# Mutating an antibody Fv against a bacterial translation initiation inhibitor

Target, a bacterial translation initiation inhibitor: MKRINSAPGTIGPVGPYSQAVISGNLVFTAGQIPAFDGLDSQPETFEEQVRQTLRNLEAILIEAGSDFDHVIKVNSYLTDPAQLEPFNRVYSEVLGHAPPARTTVCVSLWGVSLEIDCIAQLKEA

Starting Fv, numbered sequentially along each chain: VH: EVQLQQSGVELVRAGSSVKMSCKASGYTFTKGYMNWVKQRPGQGLEWIGYNFFHDGSAAYNEKFKGKTTLTVDKSSSTAYMQLRSLTSEDSAVYFCARRGLDLFILGWVYWGQGTTLTVSS VL: DIQMTQIPSSLSASLGDRVSISCRASQDIYKNLNWYQQKPDGTIKLLIYFASKLASGVPSRFSGSGSGTDYSLTISNLEQEDIATYFCQQKYTDTTTFGGGTKLEIK

Folding the sequences together gives this model.
């Protein structure tokens, strides 16, 4: 079992967790948020926050030896139902080609508008 | 206590340039966004652009490209706005503004007191 | 750019009244709408963000509502300190835009 603590271009964990854990051929990522260099780096608009969150997720996957083509499940956490359409717009640009299974819920979050985690497979050697 | 302190009143001639400042105190703002807003009487508020403190980059409202240059000095937590080729239409109050430290709040919690610019012909 | 149409441009009301200010966006902004108060001395503060969420320290007599293109700010039980100009702001697109403002006076 291997633990990923950080990836280039992302903040490290902001609490007591690993950014990803690899077990067998599966990668389990922590929830990614819109920040990339300290918590006050979040973009000014919601759609840009979605893009930044997906960039952070991609960076973690690449560091773990995976990529967006090997994602099998996405969990999305929004803070209001009005965010769903803008979220889907950006999400489709990034993951719409070969979409993984997805769960989306609206919840309270700590200082962010959204969070995304995923489960992926390692790339074949 | 976090405060944004703007530079004082400016009275300048048409055709010249002016550079005004917005200094943060009570917290060191080496990161995040600083926005600038123009207010003419009867025209409400117009967004001019922002600087991103992390890398000093700027984004501009297309209406103000060529008119303005936005810069930051991270070491002093100060943002600057330069307006060039001044005309009477540039006479306004100019505000700096930014988000607070609670990152969930996307509205602008901190506002400077405004800098009044008067352009004389 | 998204145009923000704010109605009325001015409003006169009595202490204790309930008033509403309307803000309409030229397209859906998915609740990315803020309200600001500008006091007569020129100072500006955030009242409401994300259409309906109350900023810290703002009295509960202020409330926001709306979705899609139509939004409103409601002030119940008007007080003397509420004399101000109120502005809505959309922060959905990269070029953020403001409504024209509503000047509130107490008669």
């Amino acid at each position: 079992m291997k633990r990923i603590n950080s990836a280039p271009g992302t903040i490290g964990p902001v609490g007591p967790y690993s950014q990803a854990v690899i077990s067998g051929n599966l990668v389990f990522t922590a929830g990614q948020i819109p920040a990339f260099d300290g918590l006050d780096s979040q973009p000014e608009t919601f759609e840009e926050q979605v893009r930044q969150t997906l960039r952070n997720l991609e960076a973690i996957l690449i560091e773990a030896g995976s990529d967006f083509d090997h994602v099998i499940k996405v969990n999305s956490y929004l803070t209001d139902p009005a965010q769903l359409e803008p979220f889907n717009r950006v999400y489709s640009e990034v993951l719409g080609h070969a979409p993984p299974a997805r769960t989306t819920v609206c919840v309270s979050l700590w200082g962010v508008s959204l969070e995304i985690d995923c489960i992926a497979q390692l790339k074949e050697a | 206590e976090v405060q944004l302190q703007q530079s004082g009143v400016e009275l300048v001639r048409a055709g010249s340039s002016v550079k005004m400042s917005c200094k943060a105190s009570g917290y060191t703002f080496t990161k995040g966004y600083m926005n600038w807003v123009k207010q003419r009487p009867g025209q409400g508020l117009e967004w001019i652009g922002y600087n991103f403190f992390h890398d000093g980059s700027a984004a501009y409202n297309e209406k103000f490209k060529g008119k303005t240059t936005l810069t930051v000095d991270k070491s002093s937590s100060t943002a600057y706005m330069q307006l060039r080729s001044l005309t009477s239409e540039d006479s306004a109050v100019y505000f700096c503004a930014r988000r607070g430290l609670d990152l969930f709040i996307l509205g602008w919690v901190y506002w400077g007191q405004g800098t009044t610019l008067t352009v004389s012909s | 750019d998204i145009q923000m149409t704010q109605i009325p441009s001015s409003l006169s009301a009595s202490l204790g009244d309930r008033v509403s200010i309307s803000c309409r966006a030229s397209q859906d902004i998915y609740k990315n709408l803020n309200w600001y108060q500008q006091k007569p001395d020129g100072t500006i503060k955030l009242l409401i963000y994300f259409a309906s969420k109350l900023a810290s320290g703002v009295p509960s007599r202020f409330s926001g509502s709306g979705s899609g293109t139509d939004y409103s700010l409601t002030i119940s039980n008007l007080e003397q300190e509420d004399i101000a100009t109120y502005f809505c702001q959309q922060k959905y697109t990269d070029t953020t835009t403001f409504g024209g403002g509503t000047k509130l006076e107490i008669k």

All structures and binding outcomes here are computed predictions, untested by experiment.

## Heavy-chain Phe104→Trp

Problem. Heavy-chain Phe104, in CDR-H3, rests against target Gly111. Is Phe104→Trp likely to make the binder stickier?

Solution. Yes, it is predicted to be stickier, and this candidate becomes the incumbent, the design to beat. Tryptophan meets the same glycine. Glycine leaves its backbone accessible, so a broader ring may cover it more fully.

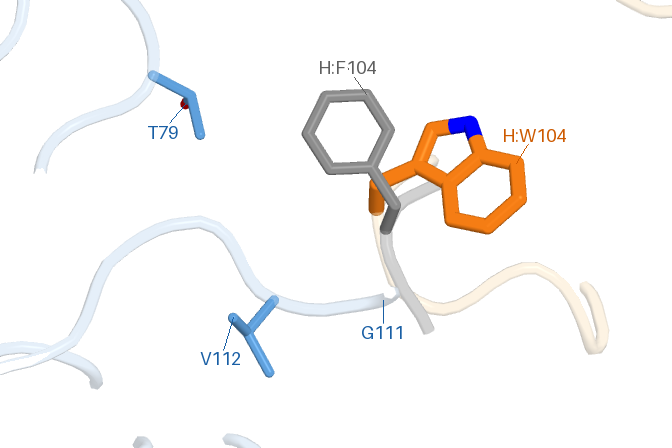
Heavy-chain Phe104→Trp, with the old side chain gray, the new one orange, and target Thr79, Gly111 and Val112 blue. Only one of the repeated predictions is pictured each time, with dashes for its possible hydrogen bonds; the discussion ignores those that don't recur across predictions.

## Light-chain Tyr30→Leu

Problem. Light-chain Tyr30, in CDR-L1, lies against Glu85 and Pro86 on a target helix and hydrogen-bonds to its Glu85 and Arg89. Suppose someone swaps in leucine. Would that be an upgrade?

Solution. No, it is a large predicted downgrade, and the incumbent stays. The antibody cannot be placed reliably, so its new contacts are unknown. Leucine lacks both the ring and the hydroxyl that probably suit this charged helix.

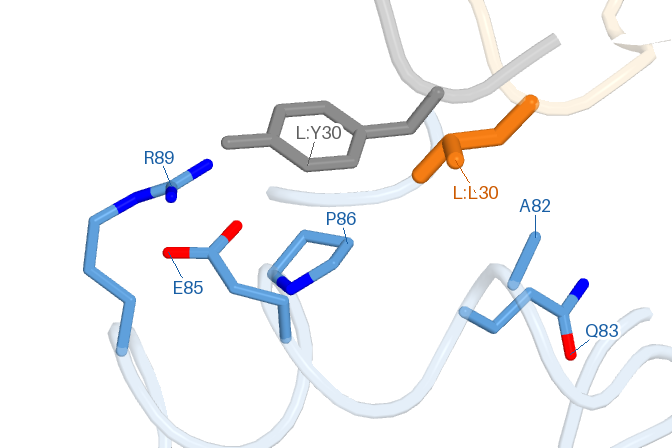
Light-chain Tyr30→Leu beside target Glu85, Pro86 and Arg89.

## Heavy-chain Leu103→Pro/Trp104→Asn/Trp108→Tyr

Problem. In CDR-H3, Leu103 touches target Leu39 and Asp40, Trp104 covers target Gly111, and Trp108 grazes target Glu44. Characterise the binding outcome of heavy-chain Leu103→Pro/Trp104→Asn/Trp108→Tyr.

Solution. Predicted binding improves, and all three mutations carry forward. The proline meets target Gln42 and Gly111, the asparagine touches target Val112 and hydrogen-bonds to its backbone, and the tyrosine remains peripheral. Heavy-chain His54 and Arg99 also gain packing against target Phe36 and Glu44, respectively. A stiffer loop with a polar anchor may help, but this candidate cannot apportion the credit.

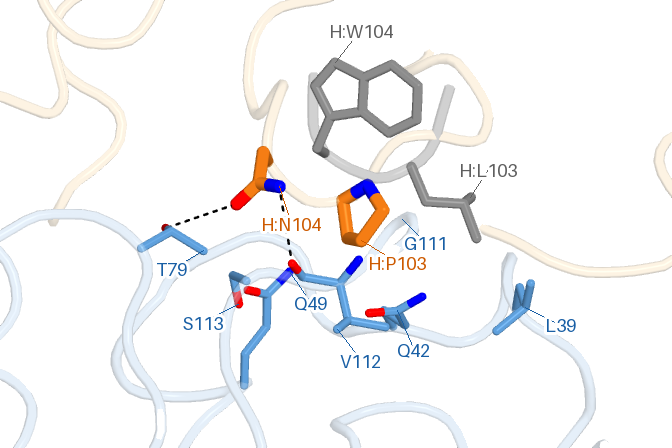
Heavy-chain Leu103→Pro/Trp104→Asn near target Leu39, Gln42, Gly111 and Val112.

## Heavy-chain Tyr33→Gly

Problem. Heavy-chain Tyr33, in CDR-H1, lies along target Gln42, Pro43 and Glu44. Is Tyr33→Gly worth synthesizing for tighter binding?

Solution. No, it is predicted to bind far worse and is dropped. Glycine keeps no stable contact. Heavy-chain Asn35 also loses its hydrogen bond to target Glu44, and heavy-chain Phe52 leaves target Ser41. The ring probably both fills space and steadies its neighbours' contacts.

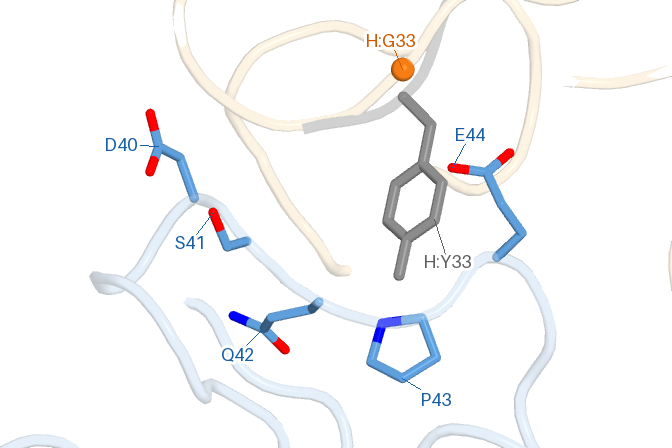
Heavy-chain Tyr33→Gly beside target Gln42, Pro43 and Glu44.

## Heavy-chain His54→Ser

Problem. Heavy-chain His54, in CDR-H2, touches target Phe36 and Asp37, hydrogen-bonding to the latter. Is His54→Ser likely to make the binder stickier?

Solution. No, predicted binding is about unchanged, so histidine stays. Serine keeps the hydrogen bond but loses the packing, while heavy-chain Tyr33 gains contact with target Ser41, including a bond to its backbone. These changes may offset each other.

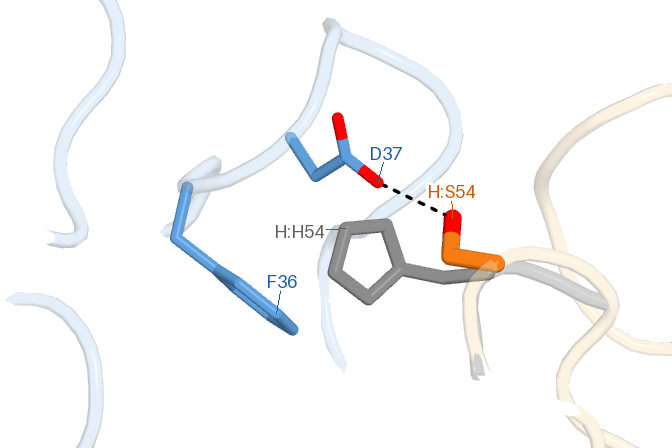
Heavy-chain His54→Ser with target Phe36 and Asp37.

## Heavy-chain Tyr33→Leu/Arg99→Met

Problem. Heavy-chain Tyr33 lines the target's Gln42–Glu44 stretch. Arg99, in CDR-H3, hydrogen-bonds to the backbone of target Gln42 and Pro43 and forms a salt bridge with target Glu44. Would swapping in Tyr33→Leu/Arg99→Met be an upgrade?

Solution. No, the modelled downgrade is large, and the incumbent stands. Both new side chains merely touch target Glu44, and heavy-chain Tyr50, Phe52 and His54 lose packing. Methionine cannot reproduce arginine's polar bonds, and leucine lacks a flat face. Either loss, or both, could be responsible.

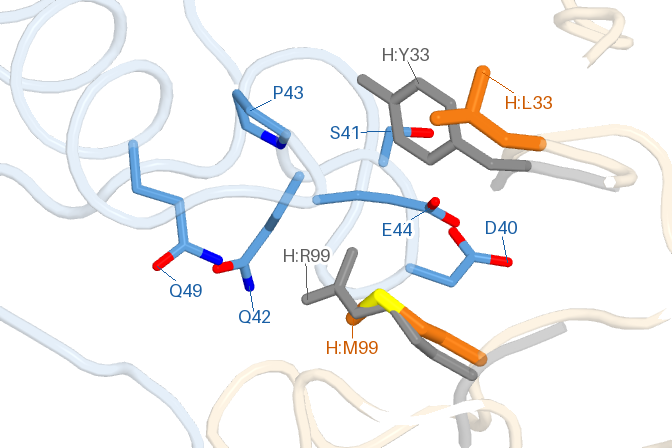
Heavy-chain Tyr33→Leu/Arg99→Met around target Gln42, Pro43 and Glu44.

## Heavy-chain Tyr33→Phe

Problem. Heavy-chain Tyr33→Phe removes only the hydroxyl from the side chain lining target Gln42, Pro43 and Glu44. Characterise the binding outcome.

Solution. Computed binding is essentially unchanged, and tyrosine is retained. Phenylalanine gives up target Gln42 but still covers Pro43 and Glu44. Set beside the glycine result, this suggests that the ring matters much more than the hydroxyl.

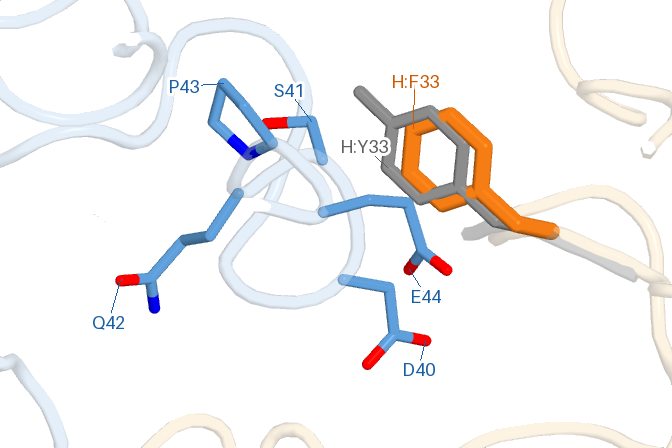
Heavy-chain Tyr33→Phe with the target loop from Asp40 to Glu44.

## Heavy-chain Pro103→Leu

Problem. Heavy-chain Pro103 contacts target Gln42 and Gly111. Is Pro103→Leu, which restores the starting residue, worth synthesizing for tighter binding?

Solution. Probably not: predicted binding is about the same, so proline stays. Leucine touches target Asp40 and Gln42, while heavy-chain His54 and Arg99 lose the packing they gained earlier. Either nonpolar residue seems to fit, so proline alone is unlikely to explain the triple mutation's gain.

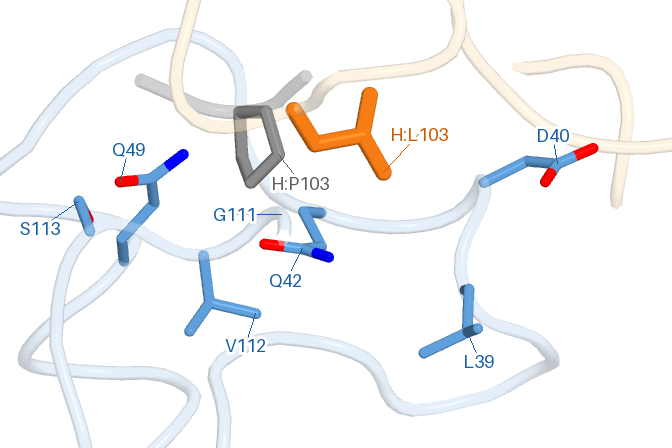
Heavy-chain Pro103→Leu near target Asp40, Gln42 and Gly111.

## Heavy-chain Tyr33→Leu/Asn104→Met with light-chain Phe50→Gly

Problem. Heavy-chain Tyr33 lines target Gln42–Glu44, heavy-chain Asn104 bonds to the backbone of target Val112, and light-chain Phe50, in CDR-L2, leans on target Asp80. Are leucine, methionine and glycine, respectively, likely to make the binder stickier?

Solution. No, it is expected to be far less sticky, and none is kept. No dependable bound structure emerges. Removing two rings and a polar side chain plausibly weakens several patches at once, though the effects cannot be separated.

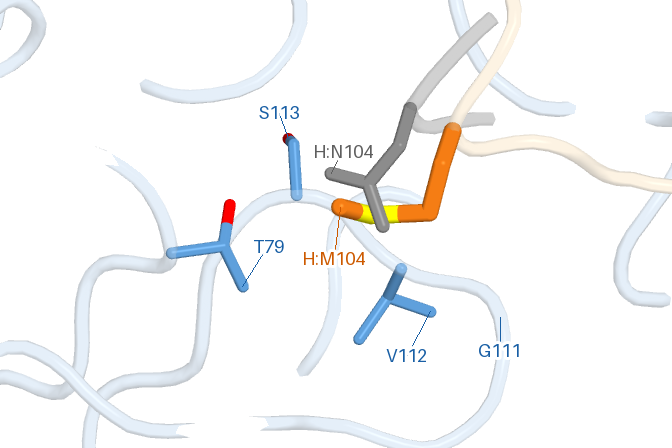
Heavy-chain Asn104→Met near target Gly111, Val112 and Ser113.

## Heavy-chain Tyr33→Pro/Leu106→Pro

Problem. Heavy-chain Tyr33 sits against target Gln42–Glu44, and Leu106, in CDR-H3, against target Thr45. Suppose someone swaps in Tyr33→Pro/Leu106→Pro. Would that be an upgrade?

Solution. No, it is a steep predicted downgrade, leaving the incumbent in place. The complex is too uncertain to read contacts from. Besides removing the aromatic ring, the prolines restrict the backbone and may distort two loops facing the same target segment.

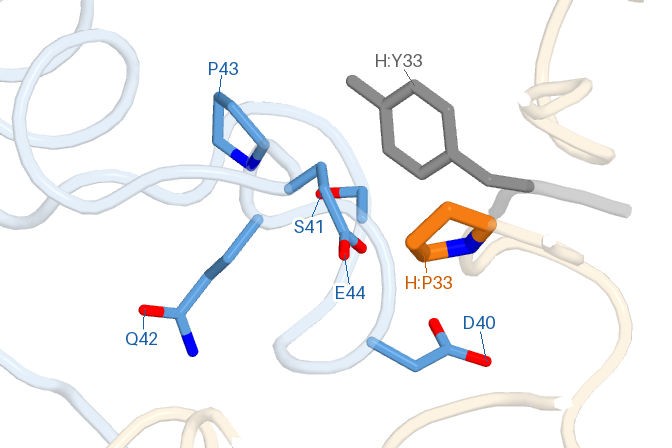
Heavy-chain Tyr33→Pro beside target Gln42, Pro43 and Glu44.

## Heavy-chain Tyr33→Gly/Pro103→Leu/Asn104→Phe

Problem. On the heavy chain, Tyr33 meets target Gln42–Glu44, Pro103 meets target Gln42 and Gly111, and Asn104 bonds to target Val112. Characterise the binding outcome of Tyr33→Gly/Pro103→Leu/Asn104→Phe.

Solution. Predicted binding is severely impaired, and the candidate is discarded. Leucine reaches target Gln42, Gly111 and Val112, and phenylalanine touches target Val112 and Ser113 without the hydrogen bond. Glycine makes no lasting contact, and heavy-chain Arg99 loses its bond to target Gln42. Tyr33→Gly is very damaging alone, so it probably suffices to explain this result.

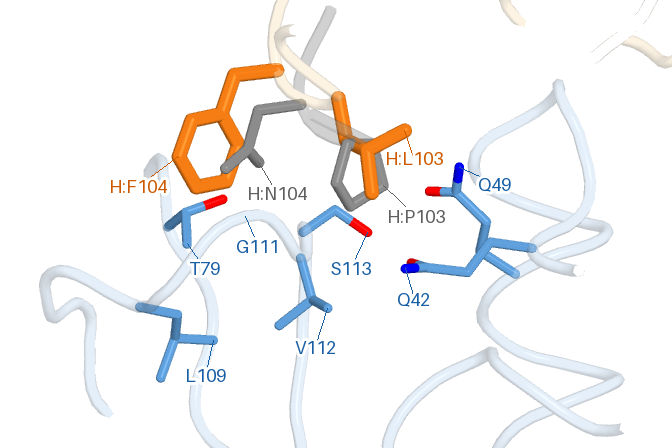
Heavy-chain Pro103→Leu/Asn104→Phe with target Gln42, Gly111, Val112 and Ser113.

## Heavy-chain Lys31→Arg with light-chain Thr93→Leu

Problem. Heavy-chain Lys31, in CDR-H1, forms a salt bridge with target Asp37 and touches target Asp40. Light-chain Thr93, in CDR-L3, brushes target Thr45. Is Lys31→Arg/Thr93→Leu worth synthesizing for tighter binding?

Solution. Probably not: modelled binding looks unchanged, and neither is adopted. Arginine pairs with both aspartates and bonds to the backbone of target Asp37. Leucine stays marginal, and heavy-chain His54 loses target Phe36. The added polar contacts bring no evident gain, perhaps because charged groups must shed water to pair.

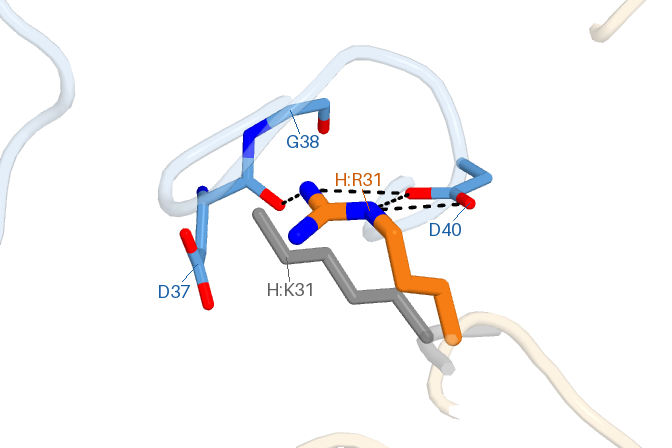
Heavy-chain Lys31→Arg beside target Asp37, Gly38 and Asp40.

## Heavy-chain Asp102→Pro with light-chain Asp94→Gln

Problem. Heavy-chain Asp102, in CDR-H3, skims target Gly111, while light-chain Asp94, in CDR-L3, sits near the similarly charged target Glu48. Is Asp102→Pro/Asp94→Gln likely to make the binder stickier?

Solution. Yes, it is predicted to be stickier and becomes the incumbent. Proline settles against target Gly111, and glutamine just reaches target Thr45. Target Asp40 gains a hydrogen bond from the backbone of heavy-chain Gly32 and a salt bridge with heavy-chain Arg98, while heavy-chain Pro103 picks up target Leu39. Removing two negative charges probably eases repulsion from this acidic surface, and proline may also shape the loop. Neither mutation is tested alone.

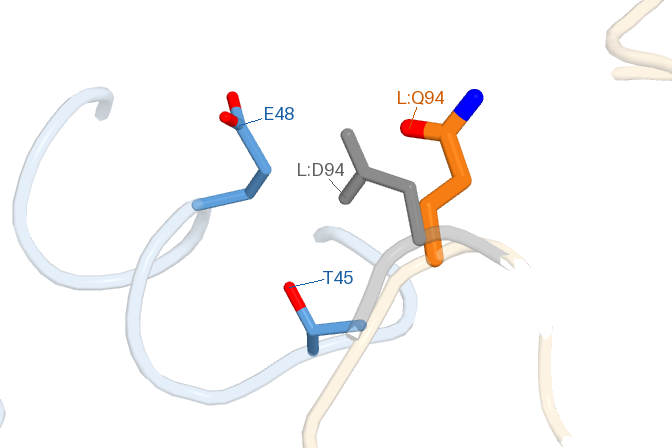
Light-chain Asp94→Gln near target Thr45 and Glu48.

## Heavy-chain Lys31→Asn/Arg99→Trp with light-chain Tyr30→His

Problem. Heavy-chain Lys31 and Arg99 form salt bridges with target Asp37 and Glu44, respectively, and light-chain Tyr30 hydrogen-bonds to target Glu85 and Arg89. Would swapping in Lys31→Asn/Arg99→Trp/Tyr30→His be an upgrade?

Solution. No, the computed downgrade is large, and the incumbent holds. No trustworthy binding arrangement is found. Losing two positive charges, fitting in a bulky tryptophan and shortening the reach to the helix could all contribute.

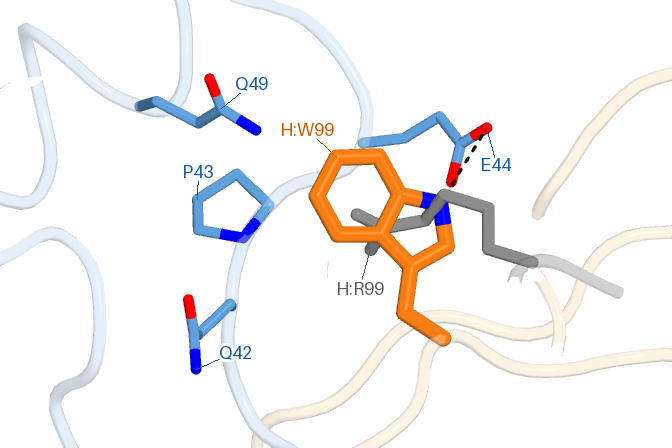
Heavy-chain Arg99→Trp with target Gln42, Pro43, Glu44 and Gln49.

## Heavy-chain Pro103→Leu/Asn104→Phe/Tyr108→Trp

Problem. In the incumbent's CDR-H3, Pro103 touches target Leu39, Asp40 and Gln42, Asn104 touches target Gly111 and Val112, and Tyr108 grazes target Glu44. Characterise the binding outcome of restoring the starting residues with Pro103→Leu/Asn104→Phe/Tyr108→Trp.

Solution. Predicted binding is impaired, so the reversal is rejected. The restored residues keep similar contacts, apart from target Gln42. However, heavy-chain Gly32 and Arg98 release target Asp40, and heavy-chain Pro102 leaves target Gly111. The bulkier side chains may shift the loop at their neighbours' expense.

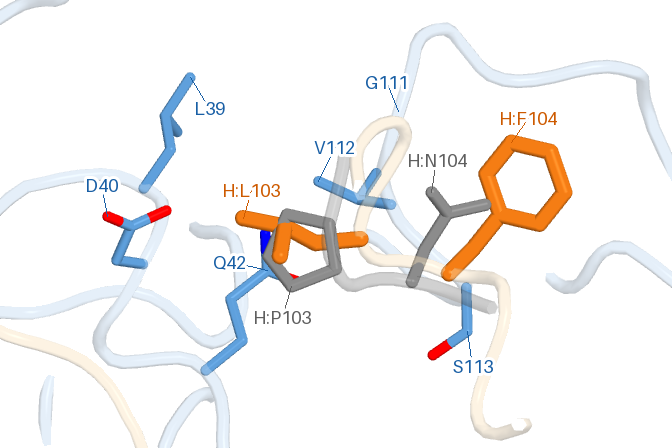
Heavy-chain Pro103→Leu/Asn104→Phe near target Leu39, Asp40, Gly111 and Val112.

## The resulting design

The best design carries heavy-chain Asp102→Pro/Leu103→Pro/Phe104→Asn/Trp108→Tyr and light-chain Asp94→Gln. It is predicted to bind far better than the start, with a confidently modelled interface.

Final sequence: VH: EVQLQQSGVELVRAGSSVKMSCKASGYTFTKGYMNWVKQRPGQGLEWIGYNFFHDGSAAYNEKFKGKTTLTVDKSSSTAYMQLRSLTSEDSAVYFCARRGLPPNILGYVYWGQGTTLTVSS VL: DIQMTQIPSSLSASLGDRVSISCRASQDIYKNLNWYQQKPDGTIKLLIYFASKLASGVPSRFSGSGSGTDYSLTISNLEQEDIATYFCQQKYTQTTTFGGGTKLEIK

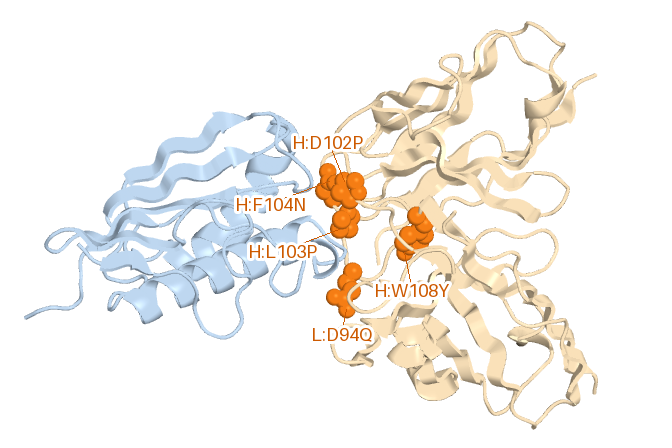
The final complex, with the target pale blue, the binder pale orange and the side chains that differ from the start as orange spheres.

## What this target wants from a binder

The predictions favor an aromatic ring at heavy-chain position 33, against target Pro43 and Glu44. Tyrosine and phenylalanine both serve, whereas every candidate lacking the ring fares far worse. At light-chain position 30, they favor tyrosine, which combines packing with hydrogen bonds to target Glu85 and Arg89.

The acidic surface appears to suit positive partners. Heavy-chain Lys31, Arg98 and Arg99 pair with target Asp37, Asp40 and Glu44, and light-chain Lys31 and Lys91 with target Asp80 and Glu44, although no candidate isolates these charges. Neutral residues at heavy-chain 102 and light-chain 94 are jointly favored over aspartates.

In CDR-H3, Pro103, Asn104 and Tyr108 are favored as a group. Smaller is not automatically better, since tryptophan beats phenylalanine at heavy-chain 104. The predictions argue against stripping out the aromatic anchors, surrendering salt bridges, or assuming that extra contacts mean tighter binding.